Side-chain replacements in a minibinder against a clostridial DGC domain protein

The target, taken from a DGC domain protein of Clostridia, had this sequence: MFENNKSVLCLVTCPGGSNVSLLAYKAATLLEKEGNGKFVRLGGEQFKEKDLKRLADAAKYAKQWVLIEGCIKGCGKKVLDGAGIEVDKHFLVTSLGIERENKIDYTDEELEQVLTAIKAMLD

The starting binder, a helical protein of 90 residues, had this sequence: QLEYLIDNPNKENFEKAYKYLMKESKGKVKQFFKKVYGFSEDEDDEDVEDFIKSVMKERKDFFDEPEYPKEEVKKNIRDFFYMILDFINN

This is the structural model for those sequences.
Amino acid sequence: MFENNKSVLCLVTCPGGSNVSLLAYKAATLLEKEGNGKFVRLGGEQFKEKDLKRLADAAKYAKQWVLIEGCIKGCGKKVLDGAGIEVDKHFLVTSLGIERENKIDYTDEELEQVLTAIKAMLD
Amino acid sequence: QLEYLIDNPNKENFEKAYKYLMKESKGKVKQFFKKVYGFSEDEDDEDVEDFIKSVMKERKDFFDEPEYPKEEVKKNIRDFFYMILDFINN
């Protein structure tokens, strides 16, 4: 278990097939690579014993829970509520005016906008 | 035929194409999603499959959402499957 500030932020995102859900996943991945948190990946919308164990293990070192979702339809809040985990910070990609679309691409500008906004929230 | 399903997208043909590719791709569909979504190489196959199921459910649900033009949804679904095929064939 890490004892520094970067290792205690747990990032969670909703699985999905939209551009905004992909932006959320890419942002969580990059934030983890930069040392801004631990990305706790969930396997799907079904709440499985594996997901519960993964969340419980992360809860041993999580100082804060950061939920990054593509849109308001996200399942991540329901999953964390079901695991008894209170979300400390909740970010929606659509809150930046990025429209939800049925595609798995995005622009570099959109990703940078999302990353910048999440980092500002984390301060 | 797979190409017919991909070139004629609707909810039924989407489901048929997806299931065929998962069954016949020898794990390459899973590799495509690992690359696109940034999964590590050692991620459990069951977790990846559950994730893909959730992705495909949302993409299929767009056919039912009236705020999205149907021709745009169809184009995006066709493009999506051809991205997967391009990955599988290279």

The site comprised the target's Pro15–Ser18 loop, a helix bearing Leu22 and Tyr25, a basic patch around Lys48 and Lys50, and loops carrying Lys73 and Arg100–Ile104. The binder met it with helices 3, 4 and 5 and the loop joining the last two. All structures and changes in binding described here were predicted, not measured. Each candidate was made from the best design so far, the incumbent, and compared with it.

Candidate 1. Phe62→Thr replaced a ring in binder helix 4 that lay against the target's Ser18, Arg100, Glu101 and Asn102. Introducing it brought a large decline in predicted binding, and the starting design remained the incumbent. Threonine reached only Asn102, and binder Val55 lost contact with target Gly17. The ring had spanned two target loops, a gap that a short, branched side chain probably could not fill.

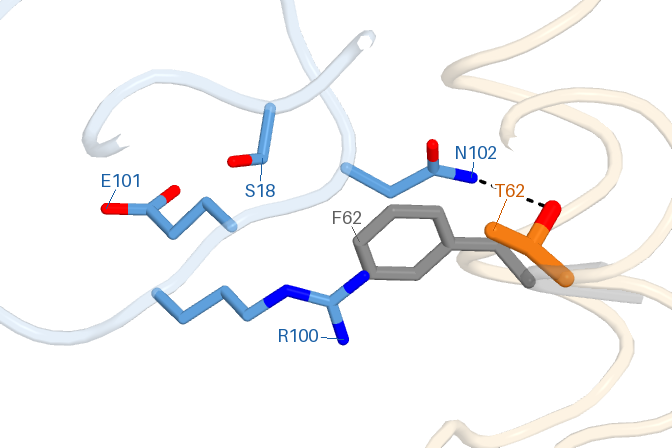
Phe62→Thr, with the old side chain in gray, the new one in orange, and target Ser18, Arg100, Glu101 and Asn102 in blue. Each close-up shows one of several predicted models, with close polar atoms joined by dashes; the text counts only contacts that most of the models share.

Candidate 2. Asp50→Gly removed a helix 4 side chain that rested on target Lys48 and formed a salt bridge with it. The predicted effect on binding, judged against the incumbent, was neutral, and aspartate was kept. Glycine only grazed target Gly43 and Phe47. Binder Lys53 gained contact with target Gln46, while binder Val36 and Val55 each lost an interaction. The salt bridge apparently contributed little on balance.

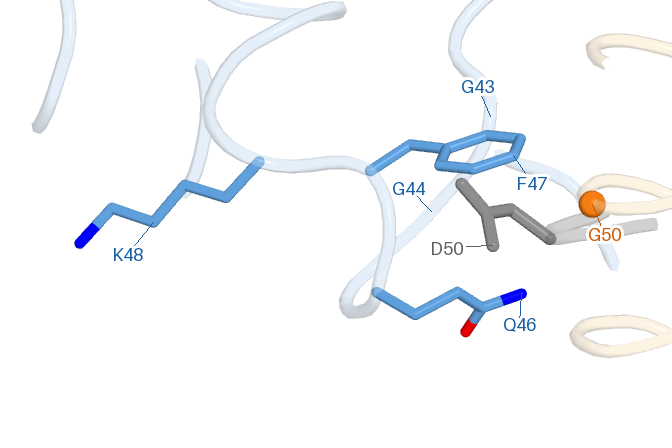
Asp50→Gly beside target Gly43, Phe47 and Lys48.

Candidate 3. Phe62→Ser put a small hydroxyl side chain where the ring had met target Ser18 and Arg100–Asn102. When introduced into this binder, it impaired modelled binding and was set aside. Serine touched only Asn102, which gained a hydrogen bond from binder Glu65 but lost one from binder Arg59. As with threonine, the likely cost was the loss of a broad packing surface.

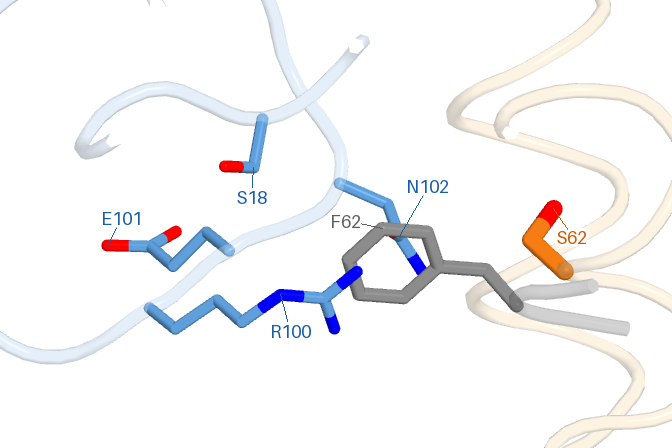
Phe62→Ser with target Ser18, Arg100, Glu101 and Asn102.

Candidate 4. Glu65→Tyr altered a binder loop residue that formed salt bridges with target Lys73 and Arg100. The variant was predicted to be affinity-lowering, so glutamate stayed. Tyrosine made only glancing contact with Arg100, and both bridges vanished. The bulky, rigid ring presumably could not place a polar group where those basic side chains could use it.

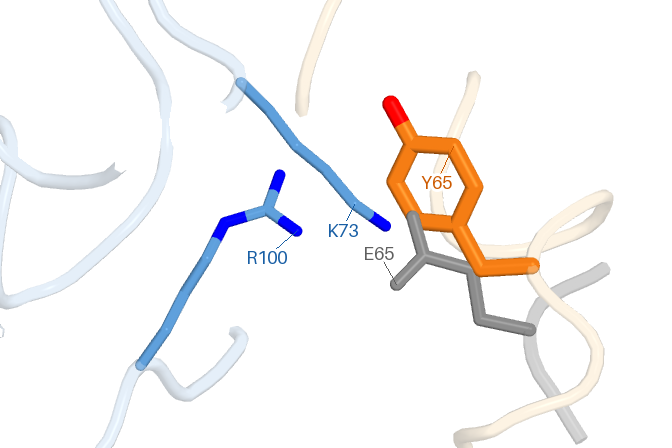
Glu65→Tyr near target Lys73 and Arg100.

Candidate 5. Met83→Ile changed a helix 5 residue that leaned on target Ile104. It could be thought of as a neutral replacement for predicted binding, and it was not adopted. Isoleucine scarcely reached Ile104, while binder Glu58 gained a hydrogen bond to the backbone of target Ser18. Binder Phe32 and Phe80 still covered Ile104, which may have made the methionine dispensable.

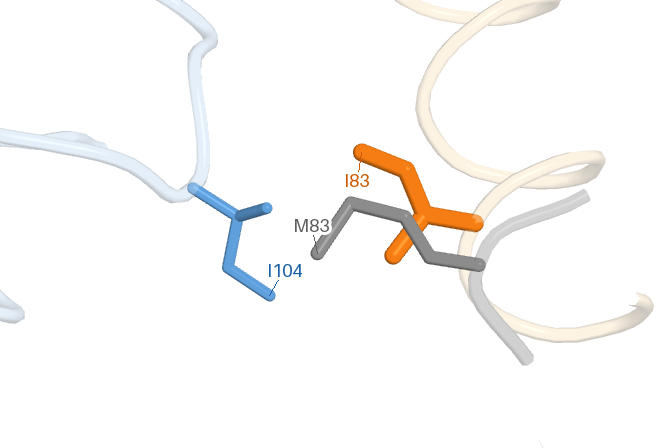
Met83→Ile next to target Ile104.

Candidate 6. Tyr37→Trp enlarged a helix 3 residue that sat against target Leu22 and Tyr25 and hydrogen-bonded to the backbone of target Gly16. The prediction left the binder about as potent at binding as the incumbent, and tyrosine was retained. Tryptophan gave up the hydrogen bond but kept both packing partners and added target Ile104. The extra nonpolar contact may have offset the lost bond.

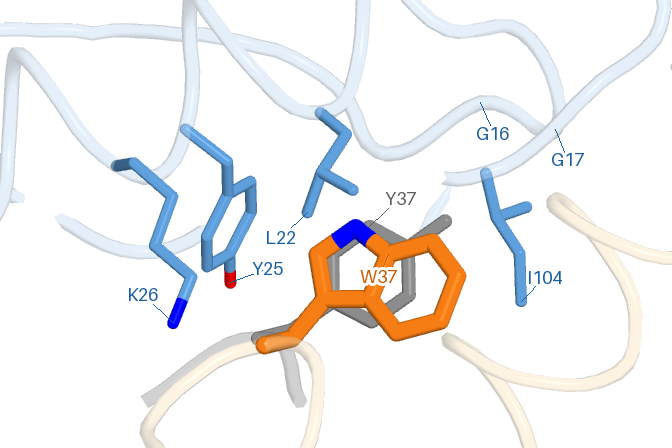
Tyr37→Trp among target Gly16, Leu22, Tyr25 and Ile104.

Candidate 7. Phe51→Leu changed a helix 4 residue that packed against target Pro15 and Tyr25 and shared a backbone hydrogen bond with target Gly43. Introducing it gave an improvement in predicted binding, and this candidate became the incumbent. Leucine kept Pro15 and Tyr25 but lost the Gly43 bond, and binder Val36 lost its bond to target Lys26. In exchange, binder Ser54 bonded to the Pro15 backbone, binder Glu43 paired with target Arg41, and binder Glu46 met target Lys50. The smaller hydrophobic side chain may have let the helix settle more favorably.

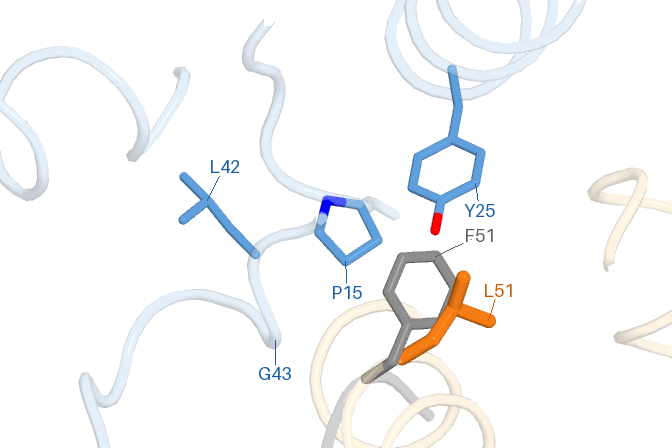
Phe51→Leu with target Pro15, Tyr25, Leu42 and Gly43.

Candidate 8. Glu65→Asn put a short, neutral amide in place of the acid bridging target Lys73 and Arg100. Its effect on computed binding, judged against the new incumbent, was a large reduction, and it was discarded. Asparagine hardly touched Arg100. Hydrogen bonds from binder Tyr68 to target Arg100 and from binder Glu58 to the target's Ser18 backbone also disappeared. The side chain was probably too short to engage the basic pair.

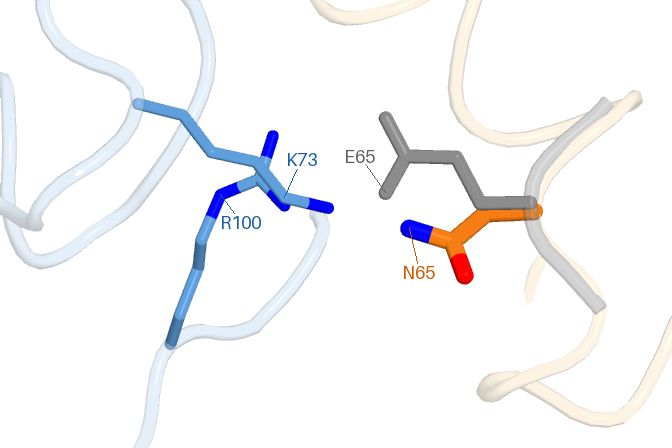
Glu65→Asn near target Lys73 and Arg100.

Candidate 9. Ile77→Thr added a hydroxyl at a helix 5 position that only brushed target Asn102. Once introduced, it improved predicted binding and was carried forward with Leu51. Threonine's own contact remained marginal, but the bonding around Asn102 shifted. The backbone of binder Val73 gained a hydrogen bond to it, binder Asn76 switched from its backbone to its side chain, and binder Arg59 lost a bond to it. A smaller, polar neighbor plausibly suited this network better.

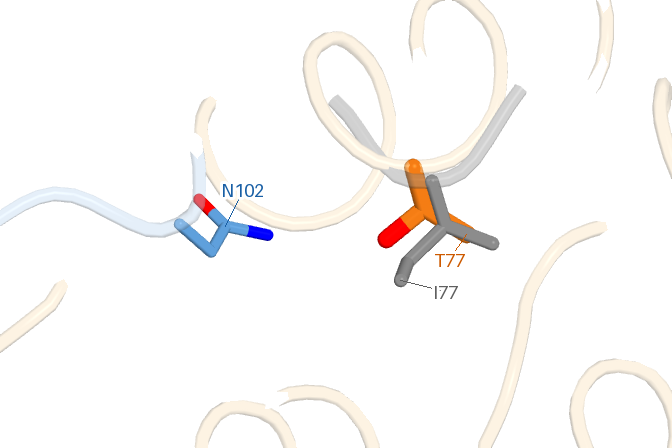
Ile77→Thr beside target Asn102.

Candidate 10. Arg59→Met replaced a helix 4 residue that lay along target Gly17 and Asn102 and hydrogen-bonded to both backbones. The variant was predicted to be affinity-preserving, and the incumbent stood. Methionine made neither bond, and binder Ser54 and Glu58 each lost one, but it kept the packing and also reached target Lys103. A long side chain seemed to matter more here than a charge.

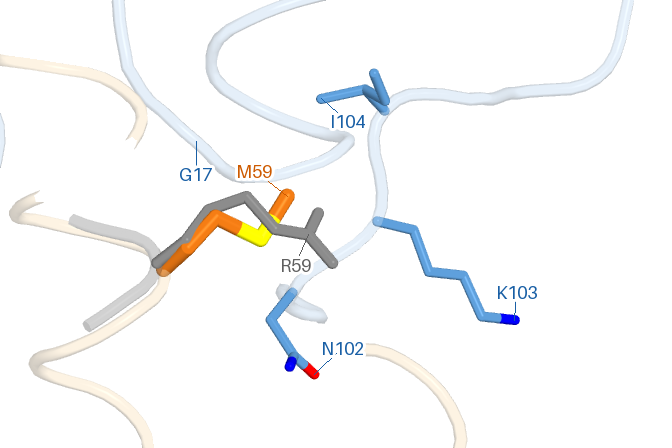
Arg59→Met with target Gly17, Asn102, Lys103 and Ile104.

Candidate 11. Lys57→Ala truncated a helix 4 residue that formed a salt bridge with target Glu45. It amounted to a neutral change in modelled binding and was not kept. Alanine had no lasting contact with the target, and the bridge between binder Glu46 and target Lys48 also lapsed. Ion pairs often barely repay the cost of shedding water, which may have been the case here.

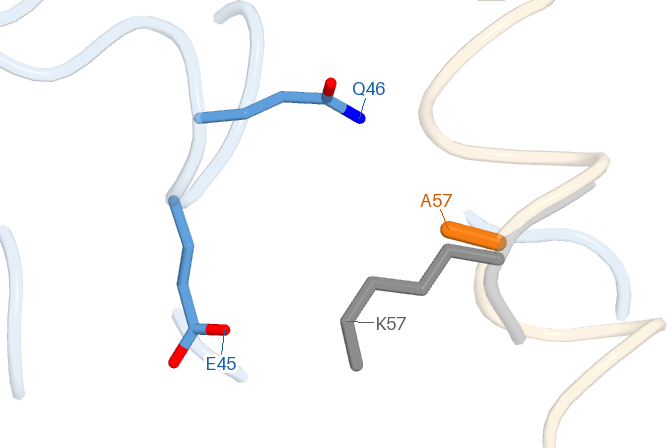
Lys57→Ala near target Glu45 and Gln46.

Candidate 12. Glu46→Asp shortened a helix 4 acid that paired with target Lys48 and Lys50. The resulting binder was expected to be about as potent at binding as the incumbent, which kept its place. Aspartate lost both salt bridges and merely skimmed Lys50. The binder's nearby Asp47 and Asp50 may have supplied enough negative charge for this patch.

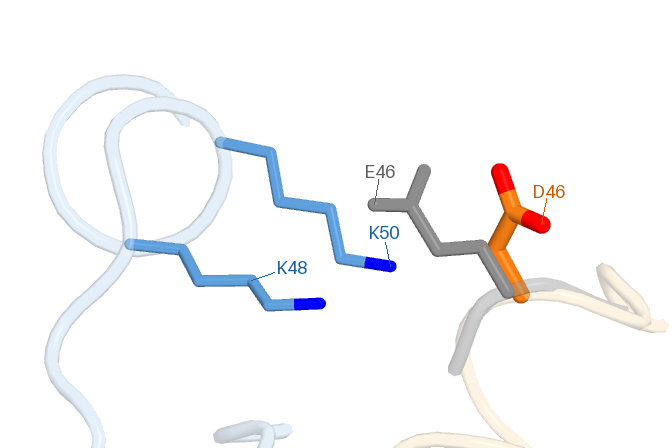
Glu46→Asp beside target Lys48 and Lys50.

Candidate 13. Phe39→Leu exchanged an aromatic side chain for an aliphatic one at a binder loop position resting on target Tyr25. It proved an upgrade to predicted binding, and Leu39 joined Leu51 and Thr77 in the incumbent. Leucine still rested on Tyr25, and the only other change was that binder Glu43 stopped packing against target Arg41. The contacts did not explain the gain.

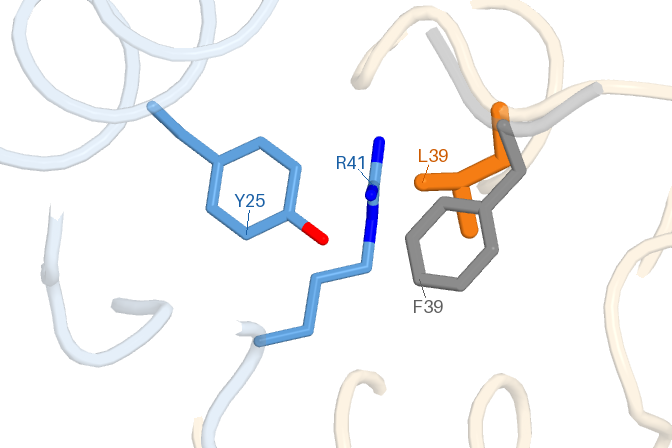
Phe39→Leu with target Tyr25 and Arg41.

Candidate 14. Glu72→Asp shortened a helix 5 residue that had only slight contact with target Asn102. Judged against the incumbent, its computed effect on binding was neutral, and glutamate remained. Aspartate was similarly distant, which suggested that neither acid took much part in the interface.

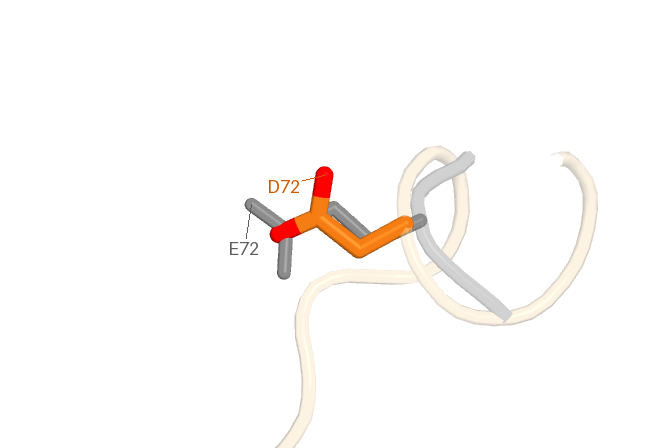
Glu72→Asp, with no target residue near enough to be drawn.

Candidate 15. Lys57→Asn replaced the lysine that lay against target Glu45 and paired with its charge. In this binder it had no appreciable effect on predicted binding, and it was not carried forward. Asparagine, like alanine, made no stable contact with the target, supporting the inference that this salt bridge was optional.

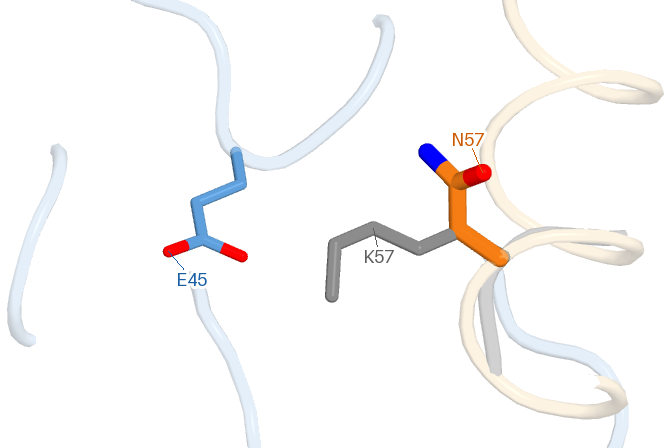
Lys57→Asn near target Glu45.

Candidate 16. Glu43→Arg reversed the charge of a binder loop residue that formed a salt bridge with target Arg41. The prediction classed the variant as affinity-preserving, and the incumbent was unchanged. The new arginine packed against Arg41 despite their like charges. Arginine side chains can stack, and such contact may have compensated for the repulsion.

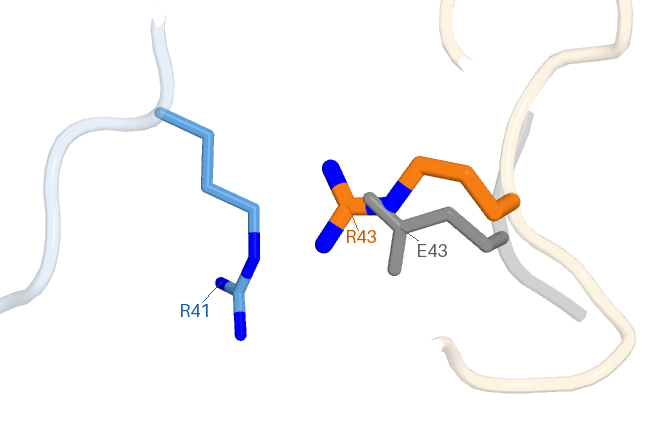
Glu43→Arg next to target Arg41.

Candidate 17. Glu65→Gln removed the charge, but kept the length, of the residue bridging target Lys73 and Arg100. It could be regarded as neutral for modelled binding, and glutamate was retained. Glutamine lay against Lys73 and hydrogen-bonded to Arg100. Set beside tyrosine and asparagine, this suggested that a flexible polar side chain of sufficient reach mattered more than the charge itself.

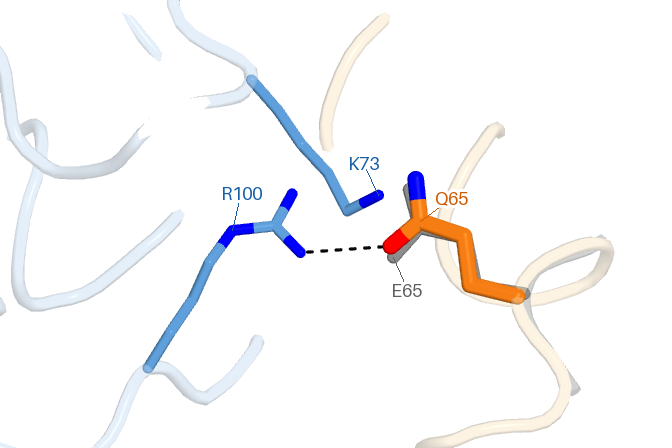
Glu65→Gln near target Lys73 and Arg100.

Candidate 18. Tyr37→Glu put an acid in place of the ring that contacted target Leu22 and Tyr25 and bonded to the target's Gly16 backbone. It was predicted to render the binder far less potent at binding than the incumbent, and it was rejected. Glutamate kept only the Tyr25 contact, and binder Thr77 lost a hydrogen bond it had by then formed with target Asn102. Since tryptophan had done without the Gly16 bond, the likelier causes were lost aromatic packing and a charge set against a nonpolar surface.

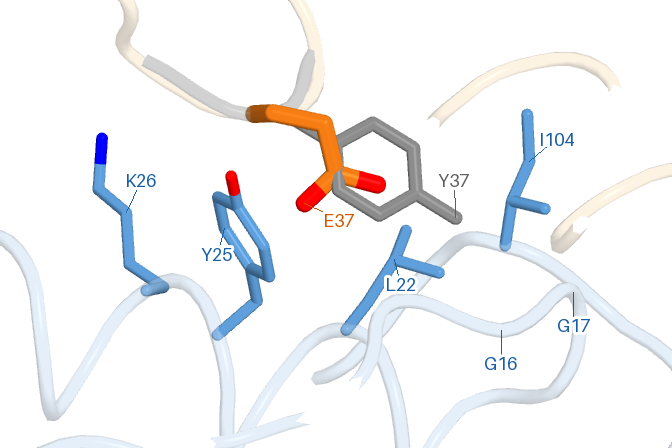
Tyr37→Glu among target Gly16, Leu22, Tyr25 and Lys26.

The best design overall was candidate 13, carrying Phe39→Leu + Phe51→Leu + Ile77→Thr. It was predicted to bind far better than the starting design, and its interface was modelled with confidence. Its sequence was: QLEYLIDNPNKENFEKAYKYLMKESKGKVKQFFKKVYGLSEDEDDEDVEDLIKSVMKERKDFFDEPEYPKEEVKKNTRDFFYMILDFINN

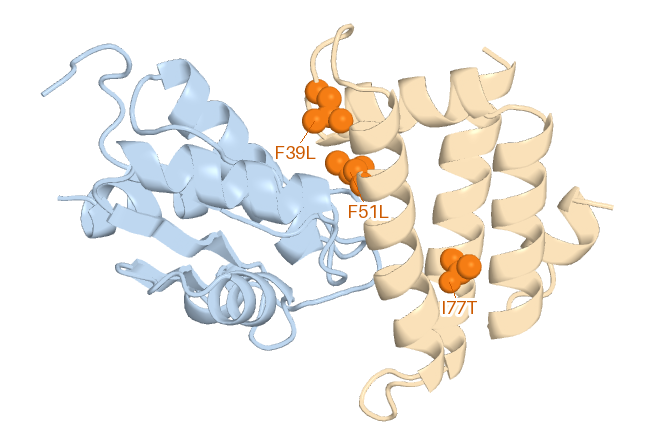
The final complex, with the target in pale blue, the binder in pale orange, and the side chains that differ from the start as orange spheres.

The predictions favored a binder anchored at positions 37, 62 and 65. Position 37 called for an aromatic ring, tyrosine or tryptophan, against target Leu22 and Tyr25. Position 62 did best with phenylalanine spanning target Ser18 and Arg100–Asn102. Position 65 called for glutamate or glutamine, long enough to reach target Lys73 and Arg100.

Around these anchors, the predictions preferred leucine to phenylalanine at binder positions 39 and 51, both against target Tyr25, and threonine to isoleucine at position 77, beside target Asn102. They tolerated the loss, one replacement at a time, of salt bridges from binder positions 43, 46, 50 and 57. What they disfavored was a small polar residue at 62, an acid at 37, and a short amide or bulky ring at 65.